The target is an NAD(P)H-binding protein from Gammaproteobacteria, possibly a single domain of it. Its site is a largely hydrophobic surface formed by a helix, neighbouring strands and loops.

Target sequence: MKRVLILGATGQIAQWVALDLGQHADVQQTLLLRNPRKLSGREPANAQVVIGDVLDKKLLRQVMVGQDIVYANLIGEDLDKQARAIIAAMQACGVHRLVFVLSLGADFGAP

Starting nanobody (VHH): DVQLVESGGGLVQPGGSLRLSCAASESLSKYAFMAWYRQGPGEQRELVAVIIDGVAAQYADSVKGRFTISRDNAKNMVYLLMSNLRPEDTAVYYCNRLNKNPWGQGTQVTVSS

A model of the two together, with the target as the first chain:
Amino acid sequence: MKRVLILGATGQIAQWVALDLGQHADVQQTLLLRNPRKLSGREPANAQVVIGDVLDKKLLRQVMVGQDIVYANLIGEDLDKQARAIIAAMQACGVHRLVFVLSLGADFGAP
Amino acid sequence: DVQLVESGGGLVQPGGSLRLSCAASESLSKYAFMAWYRQGPGEQRELVAVIIDGVAAQYADSVKGRFTISRDNAKNMVYLLMSNLRPEDTAVYYCNRLNKNPWGQGTQVTVSS
């Protein structure tokens, strides 16, 4: 069982990742979203949706426990603060794999 | 505004190595992202490498396995170690805060026999 934490700011890329991972029986997903309306009726069966903000330190640490991989779609203002919060939570919970997507046109490592 | 000064470029033969340096005018510890870009003659500036603090780095496919980005927050430095250089790596290289003004003047790397 691979545990994946998805931190999606845009919703669209996170939705595509969640739908793709939803086809894998060996995956358990946790989706941290500020606006759950973007997933209304479309969440995969293997996904748990948590409503909140990556800048909520307590919540972020709670969802980080036991995760194998963090997938972060970073967008909007203050990308440095978001990245710092994610890194701090990963360190506190012993999570070492981070995959990220930058939505400001920085096409780095994207397919 | 942080000022970034690139150095370490030069003329090198194919297969050679260079280490680029980027000096920042203020502490880098508050910036989670630092990156290297490059711009070849007549080309658009393209992202080459990005580092998130000391945790993760990602690279353009064209340089993966050959380039290594690193940073030293204590010295306010960002580095790009380039190995196995090819003529197509010829460009002006820039250090940046992930496509944020201001940009430095860059450092020229020329790979030619």

Numbering runs sequentially along each chain, not by an antibody scheme. Every structure and effect reported here is computed by a predictive model, not measured.

Initially, binder A32 and F33 in CDR1 meet the target helix around D80. In CDR2, binder I52, D53 and V55 lie against target I87, while binder V50, I52 and Q58 touch target F100. Binder L98 in CDR3 meets target L102.

## Mutant 1: L28Y + Q58F

Relative to the starting design, L28Y + Q58F makes a poorer predicted binder. Binder L28 in CDR1 has no lasting target contact, while Q58 rests on target F100. The mutant cannot be placed reliably, and neither substitution can be blamed alone.

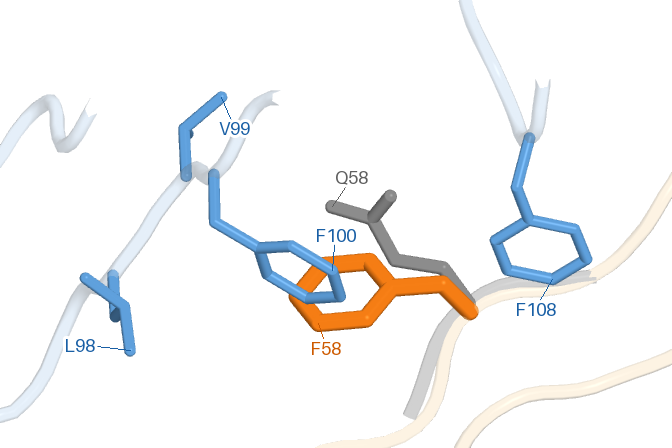
Q58F laid onto the earlier pose near target L98, V99, F100 and F108, with the old side chain gray, the new one orange and target residues blue. These views use one predicted model apiece and draw its polar contacts as dashes; the description keeps to bonds found in a majority of the models.

## Mutant 2: F33S + Q58L

Against the current lead, still the starting design, F33S + Q58L is predicted to weaken binding. Binder F33 nestles among target L74, L79, A83 and L102, a hydrophobic patch that a small, polar serine probably suits badly. No dependable pose emerges, and Q58L may share responsibility.

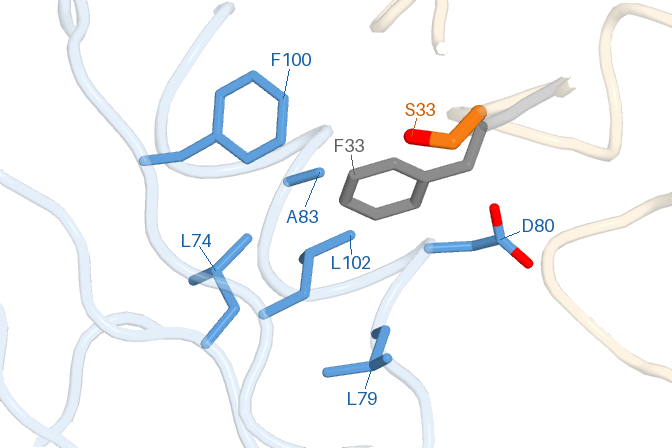
F33S laid onto the earlier pose near target L74, L79, A83 and L102.

## Mutant 3: F33V

In this binder, F33V reduces predicted binding. Valine keeps the position hydrophobic, yet the binding mode becomes uncertain. Spanning target L74, L79, A83 and L102 apparently takes the larger ring.

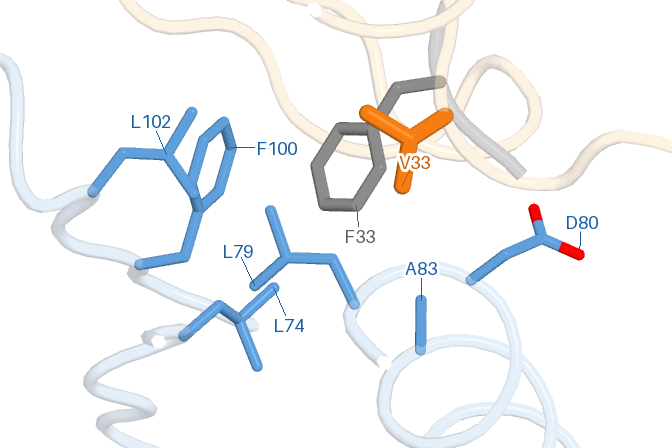
F33V beside target L74, L79, A83 and L102.

## Mutant 4: D53S + L98T

Checked in silico, D53S + L98T looks like a downgrade. In the lead, binder D53 touches target I87 and binder L98 touches target L102. Shorter side chains could weaken either contact, but there is no trustworthy pose to show which.

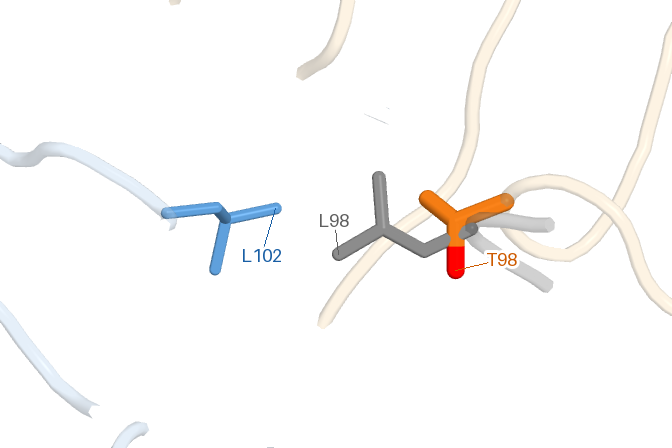
Binder L98T beside target L102.

## Mutant 5: Y31E + Y59R

With Y31E + Y59R, the modelled interaction is undermined. Binder Y31 only grazes target D80 and R84, and binder Y59 in CDR2 has no consistent partner. The mutant's placement is unresolved, and these sparse contacts do not explain the loss.

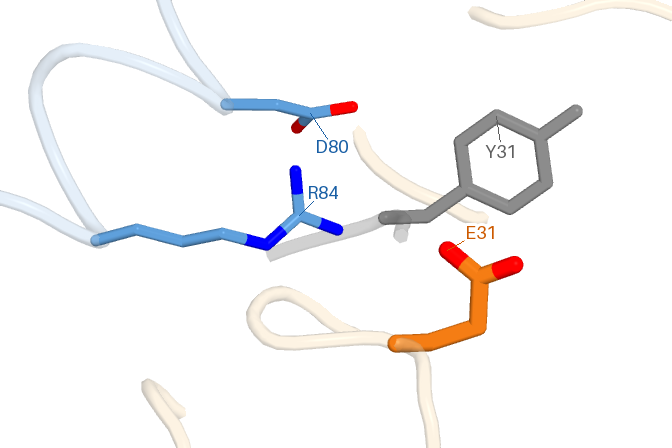
Y31E beside target D80 and R84.

## Mutant 6: V55A

From what the model says, V55A likely has little effect on binding. Binder V55 leans on target I87, so that contact seems to contribute little, although the alanine mutant's pose is uncertain. Valine stays.

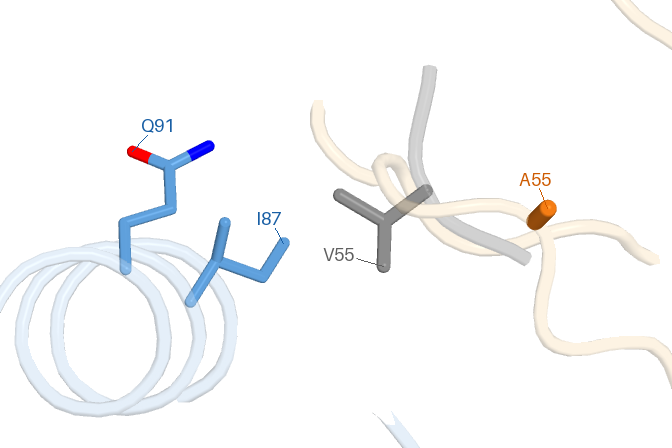
V55A beside target I87 and Q91.

## Mutant 7: Q58L

Relative to the current lead, Q58L yields a poorer predicted binder. Leucine might seem a natural partner for target F100, which the glutamine touches, but the complex loses its well-defined arrangement. Hydrophobicity alone appears insufficient here.

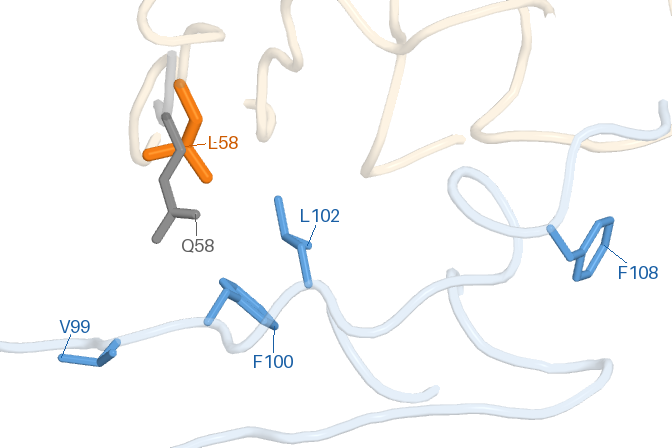
Q58L beside target V99, F100, L102 and F108.

## Mutant 8: Y31R + V50T

Against the current lead, Y31R + V50T is predicted to leave a weaker binder. Arginine brings positive charge near target R84, and threonine adds a hydroxyl where binder V50 meets target F100. Either could hurt, and no reliable pose separates them.

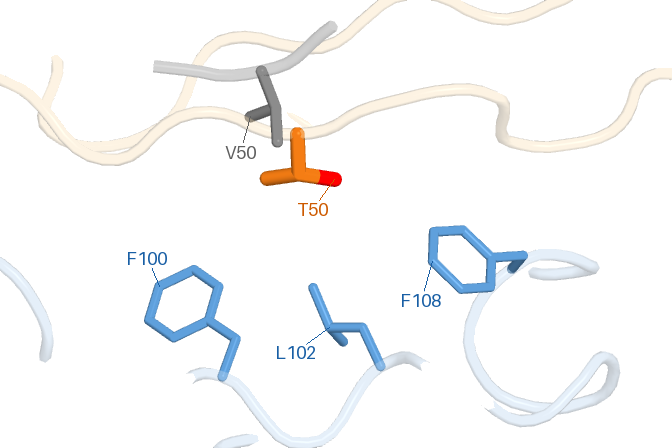
V50T beside target F100, L102 and F108.

## Mutant 9: Q58M

In this binder, Q58M lowers computed binding. Like leucine, methionine leaves the binding mode unsettled. Both remove an amide beside target F100, suggesting that polarity is useful next to this strand.

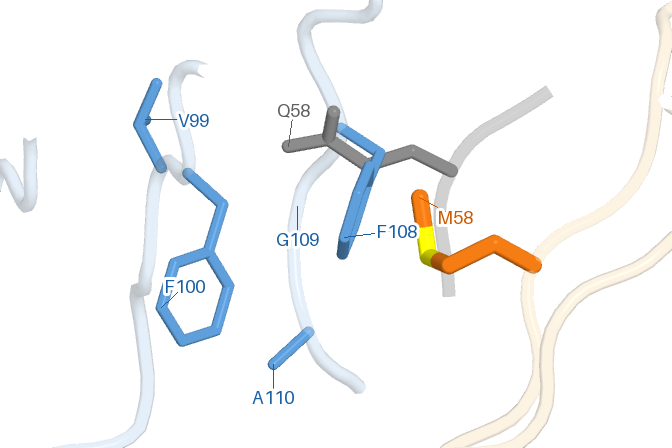
Q58M beside target V99, F100, F108 and G109.

## Mutant 10: K30L

Checked in silico, K30L looks like a wash. Binder K30 in CDR1 brushes target R84, and the leucine version makes a backbone hydrogen bond to it. Such a bond needs no particular side chain, which may explain the indifference. The starting design remains the lead.

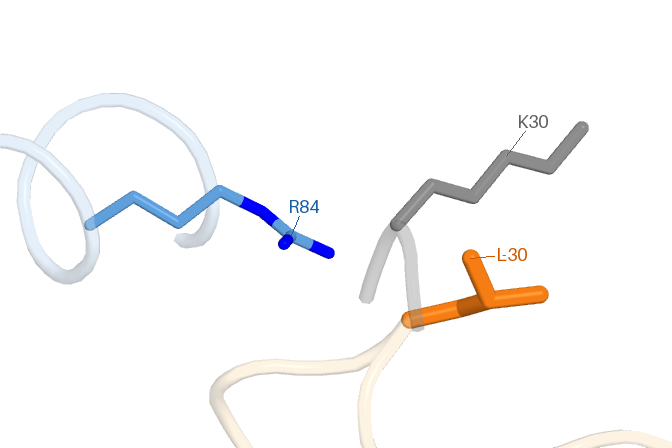
K30L beside target R84.

## Mutant 11: A32P + Q58N

With A32P + Q58N, the predicted interaction is greatly reinforced. Binder A32 touches target D80 and forms a backbone hydrogen bond to it. Proline, lacking a backbone NH, gives up that bond but lies along target D80, A83 and R84, and may stiffen CDR1.

Binder N58 keeps the contact with target F100 and adds a hydrogen bond to its backbone, plausibly because the shorter amide lines up with the strand. Neither substitution is isolated, and both enter the new lead.

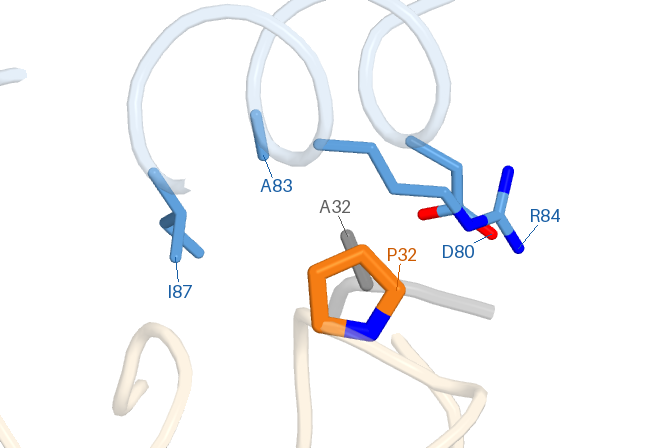
A32P beside target D80, A83, R84 and I87.

## Mutant 12: I52F + V55I

According to the model, I52F + V55I likely enhances binding. Binder I52 reaches target I87 and F100, whereas phenylalanine also reaches target L74, A83, I86 and L98, apparently filling the groove between helix and strands.

Binder V55 only skims target L98 in the lead, while isoleucine settles against it and target M90. Binder F33 also gains contact with target F100. Both substitutions are carried forward.

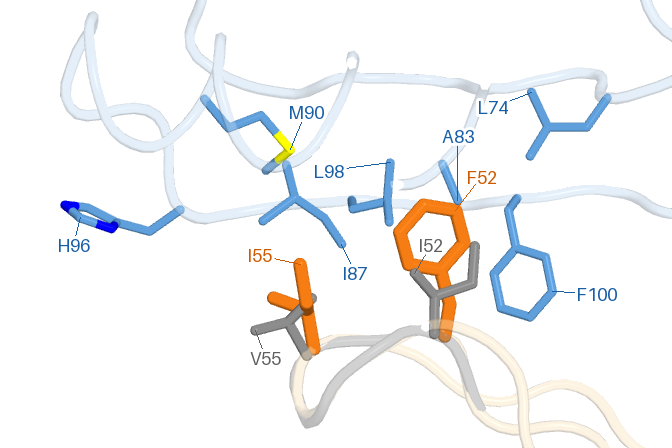
I52F + V55I beside target L74, A83, I87, M90, L98 and F100.

## Mutant 13: I55V + N58Q

Relative to the current lead, I55V + N58Q makes a far poorer predicted binder. Valine loses hold of target M90 and L98. Glutamine still touches target F100, but its hydrogen bond moves to the backbone of target L102, and binder N99 picks up target D107. The binder may be shifting along the site. Neither reversion is kept.

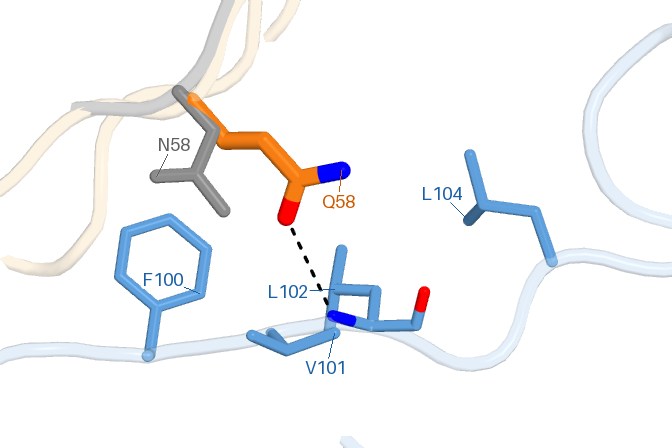
N58Q beside target F100, V101, L102 and L104.

## Mutant 14: N99D

Against the current lead, N99D is predicted to leave a better binder. Binder N99 in CDR3 rests on target F108, while aspartate has no persistent target contact, so the contacts do not explain the gain. N99D joins the lead.

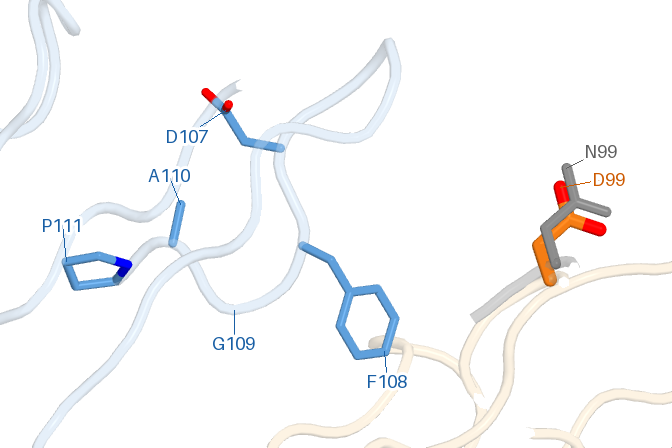
N99D beside target D107, F108, G109 and A110.

## Mutant 15: F52Y

In this binder, F52Y sharply reduces predicted binding. Binder F52 is surrounded by nonpolar target residues, including L74, I86 and L98, and the tyrosine mutant has no convincing pose. Its hydroxyl probably lacks either room or a hydrogen-bond partner.

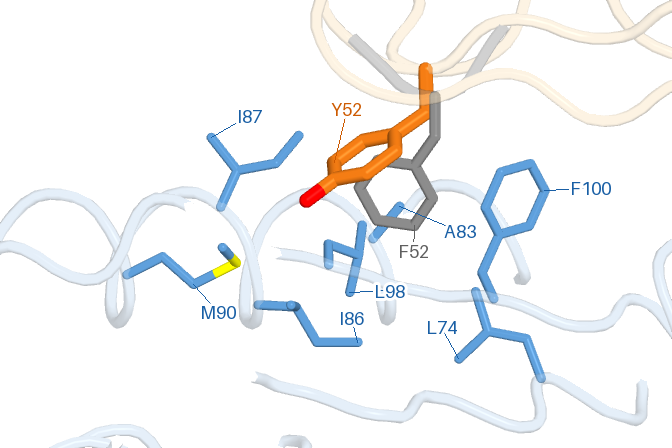
F52Y laid onto the earlier pose near target L74, A83, I86, I87, L98 and F100.

## Mutant 16: I55V

Checked in silico, I55V looks like a downgrade. Valine retains target L98 but loses M90, suggesting that isoleucine's extra carbon supplies useful reach. The loss is milder than with I55V + N58Q, which hints that binder N58 matters too, although the backgrounds differ by N99D.

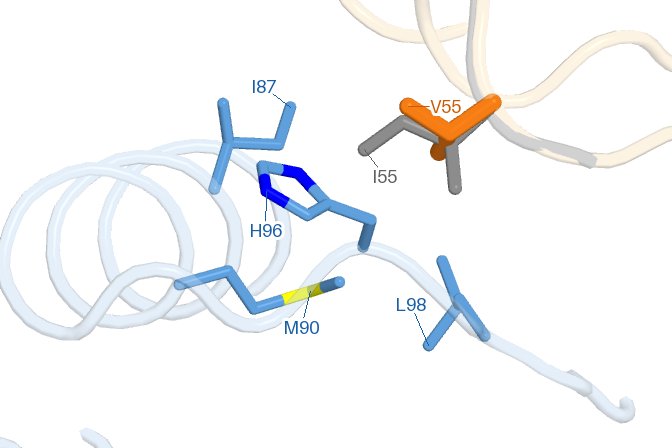
I55V beside target I87, M90, H96 and L98.

## Mutant 17: F52M

With F52M, the modelled interaction is weakened. Methionine preserves the ring's contacts except for target L74. Being slimmer and more flexible, it probably fills the groove less completely. Phenylalanine stays.

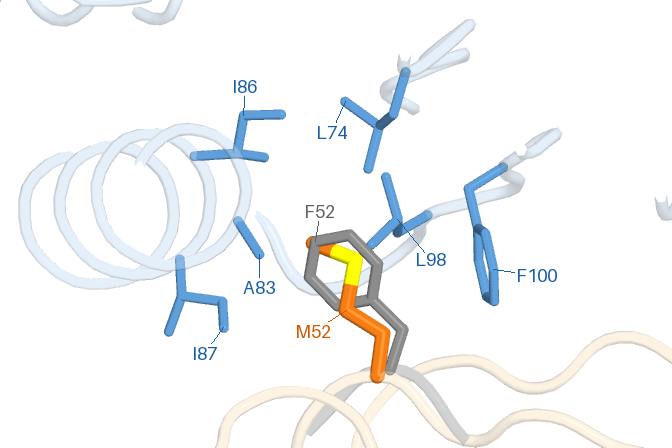
F52M beside target L74, A83, I86, I87, L98 and F100.

## What this target wants

The best design is mutant 14, carrying A32P + I52F + V55I + Q58N + N99D. It is predicted to bind far better than the start, with a confidently modelled interface.

Final sequence: DVQLVESGGGLVQPGGSLRLSCAASESLSKYPFMAWYRQGPGEQRELVAVIFDGIAANYADSVKGRFTISRDNAKNMVYLLMSNLRPEDTAVYYCNRLDKNPWGQGTQVTVSS

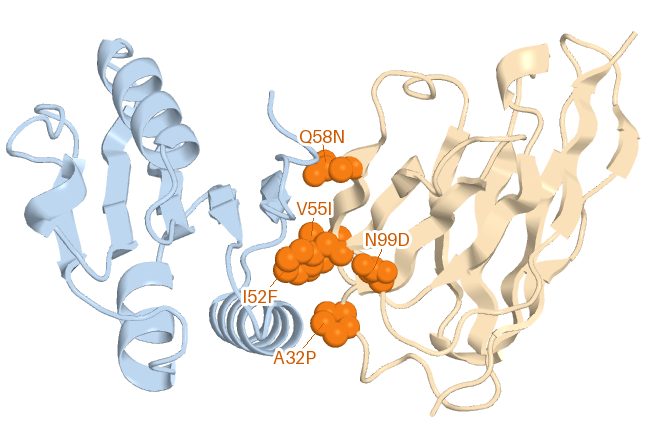
The final complex, with the target pale blue, the binder pale orange and side chains that differ from the start as orange spheres.

The predictions favor a hydrophobic core built on binder F33 and F52, between the target helix and strand residues L74 and F100. Around it, they favor isoleucine at binder position 55, long enough to reach target M90. Nonpolar binder L47, V50, A56 and L98 cover the adjoining strand and loop, though none is tested alone.

They also favor proline at binder position 32 against the helix, together with asparagine at 58 bonding to the backbone of target F100. Aspartate at binder position 99 helps for reasons that remain unclear.

The models argue against shrinking binder F33 or I55 in this core, replacing F52 with tyrosine or methionine, and trading the amide at position 58 for a hydrophobic side chain.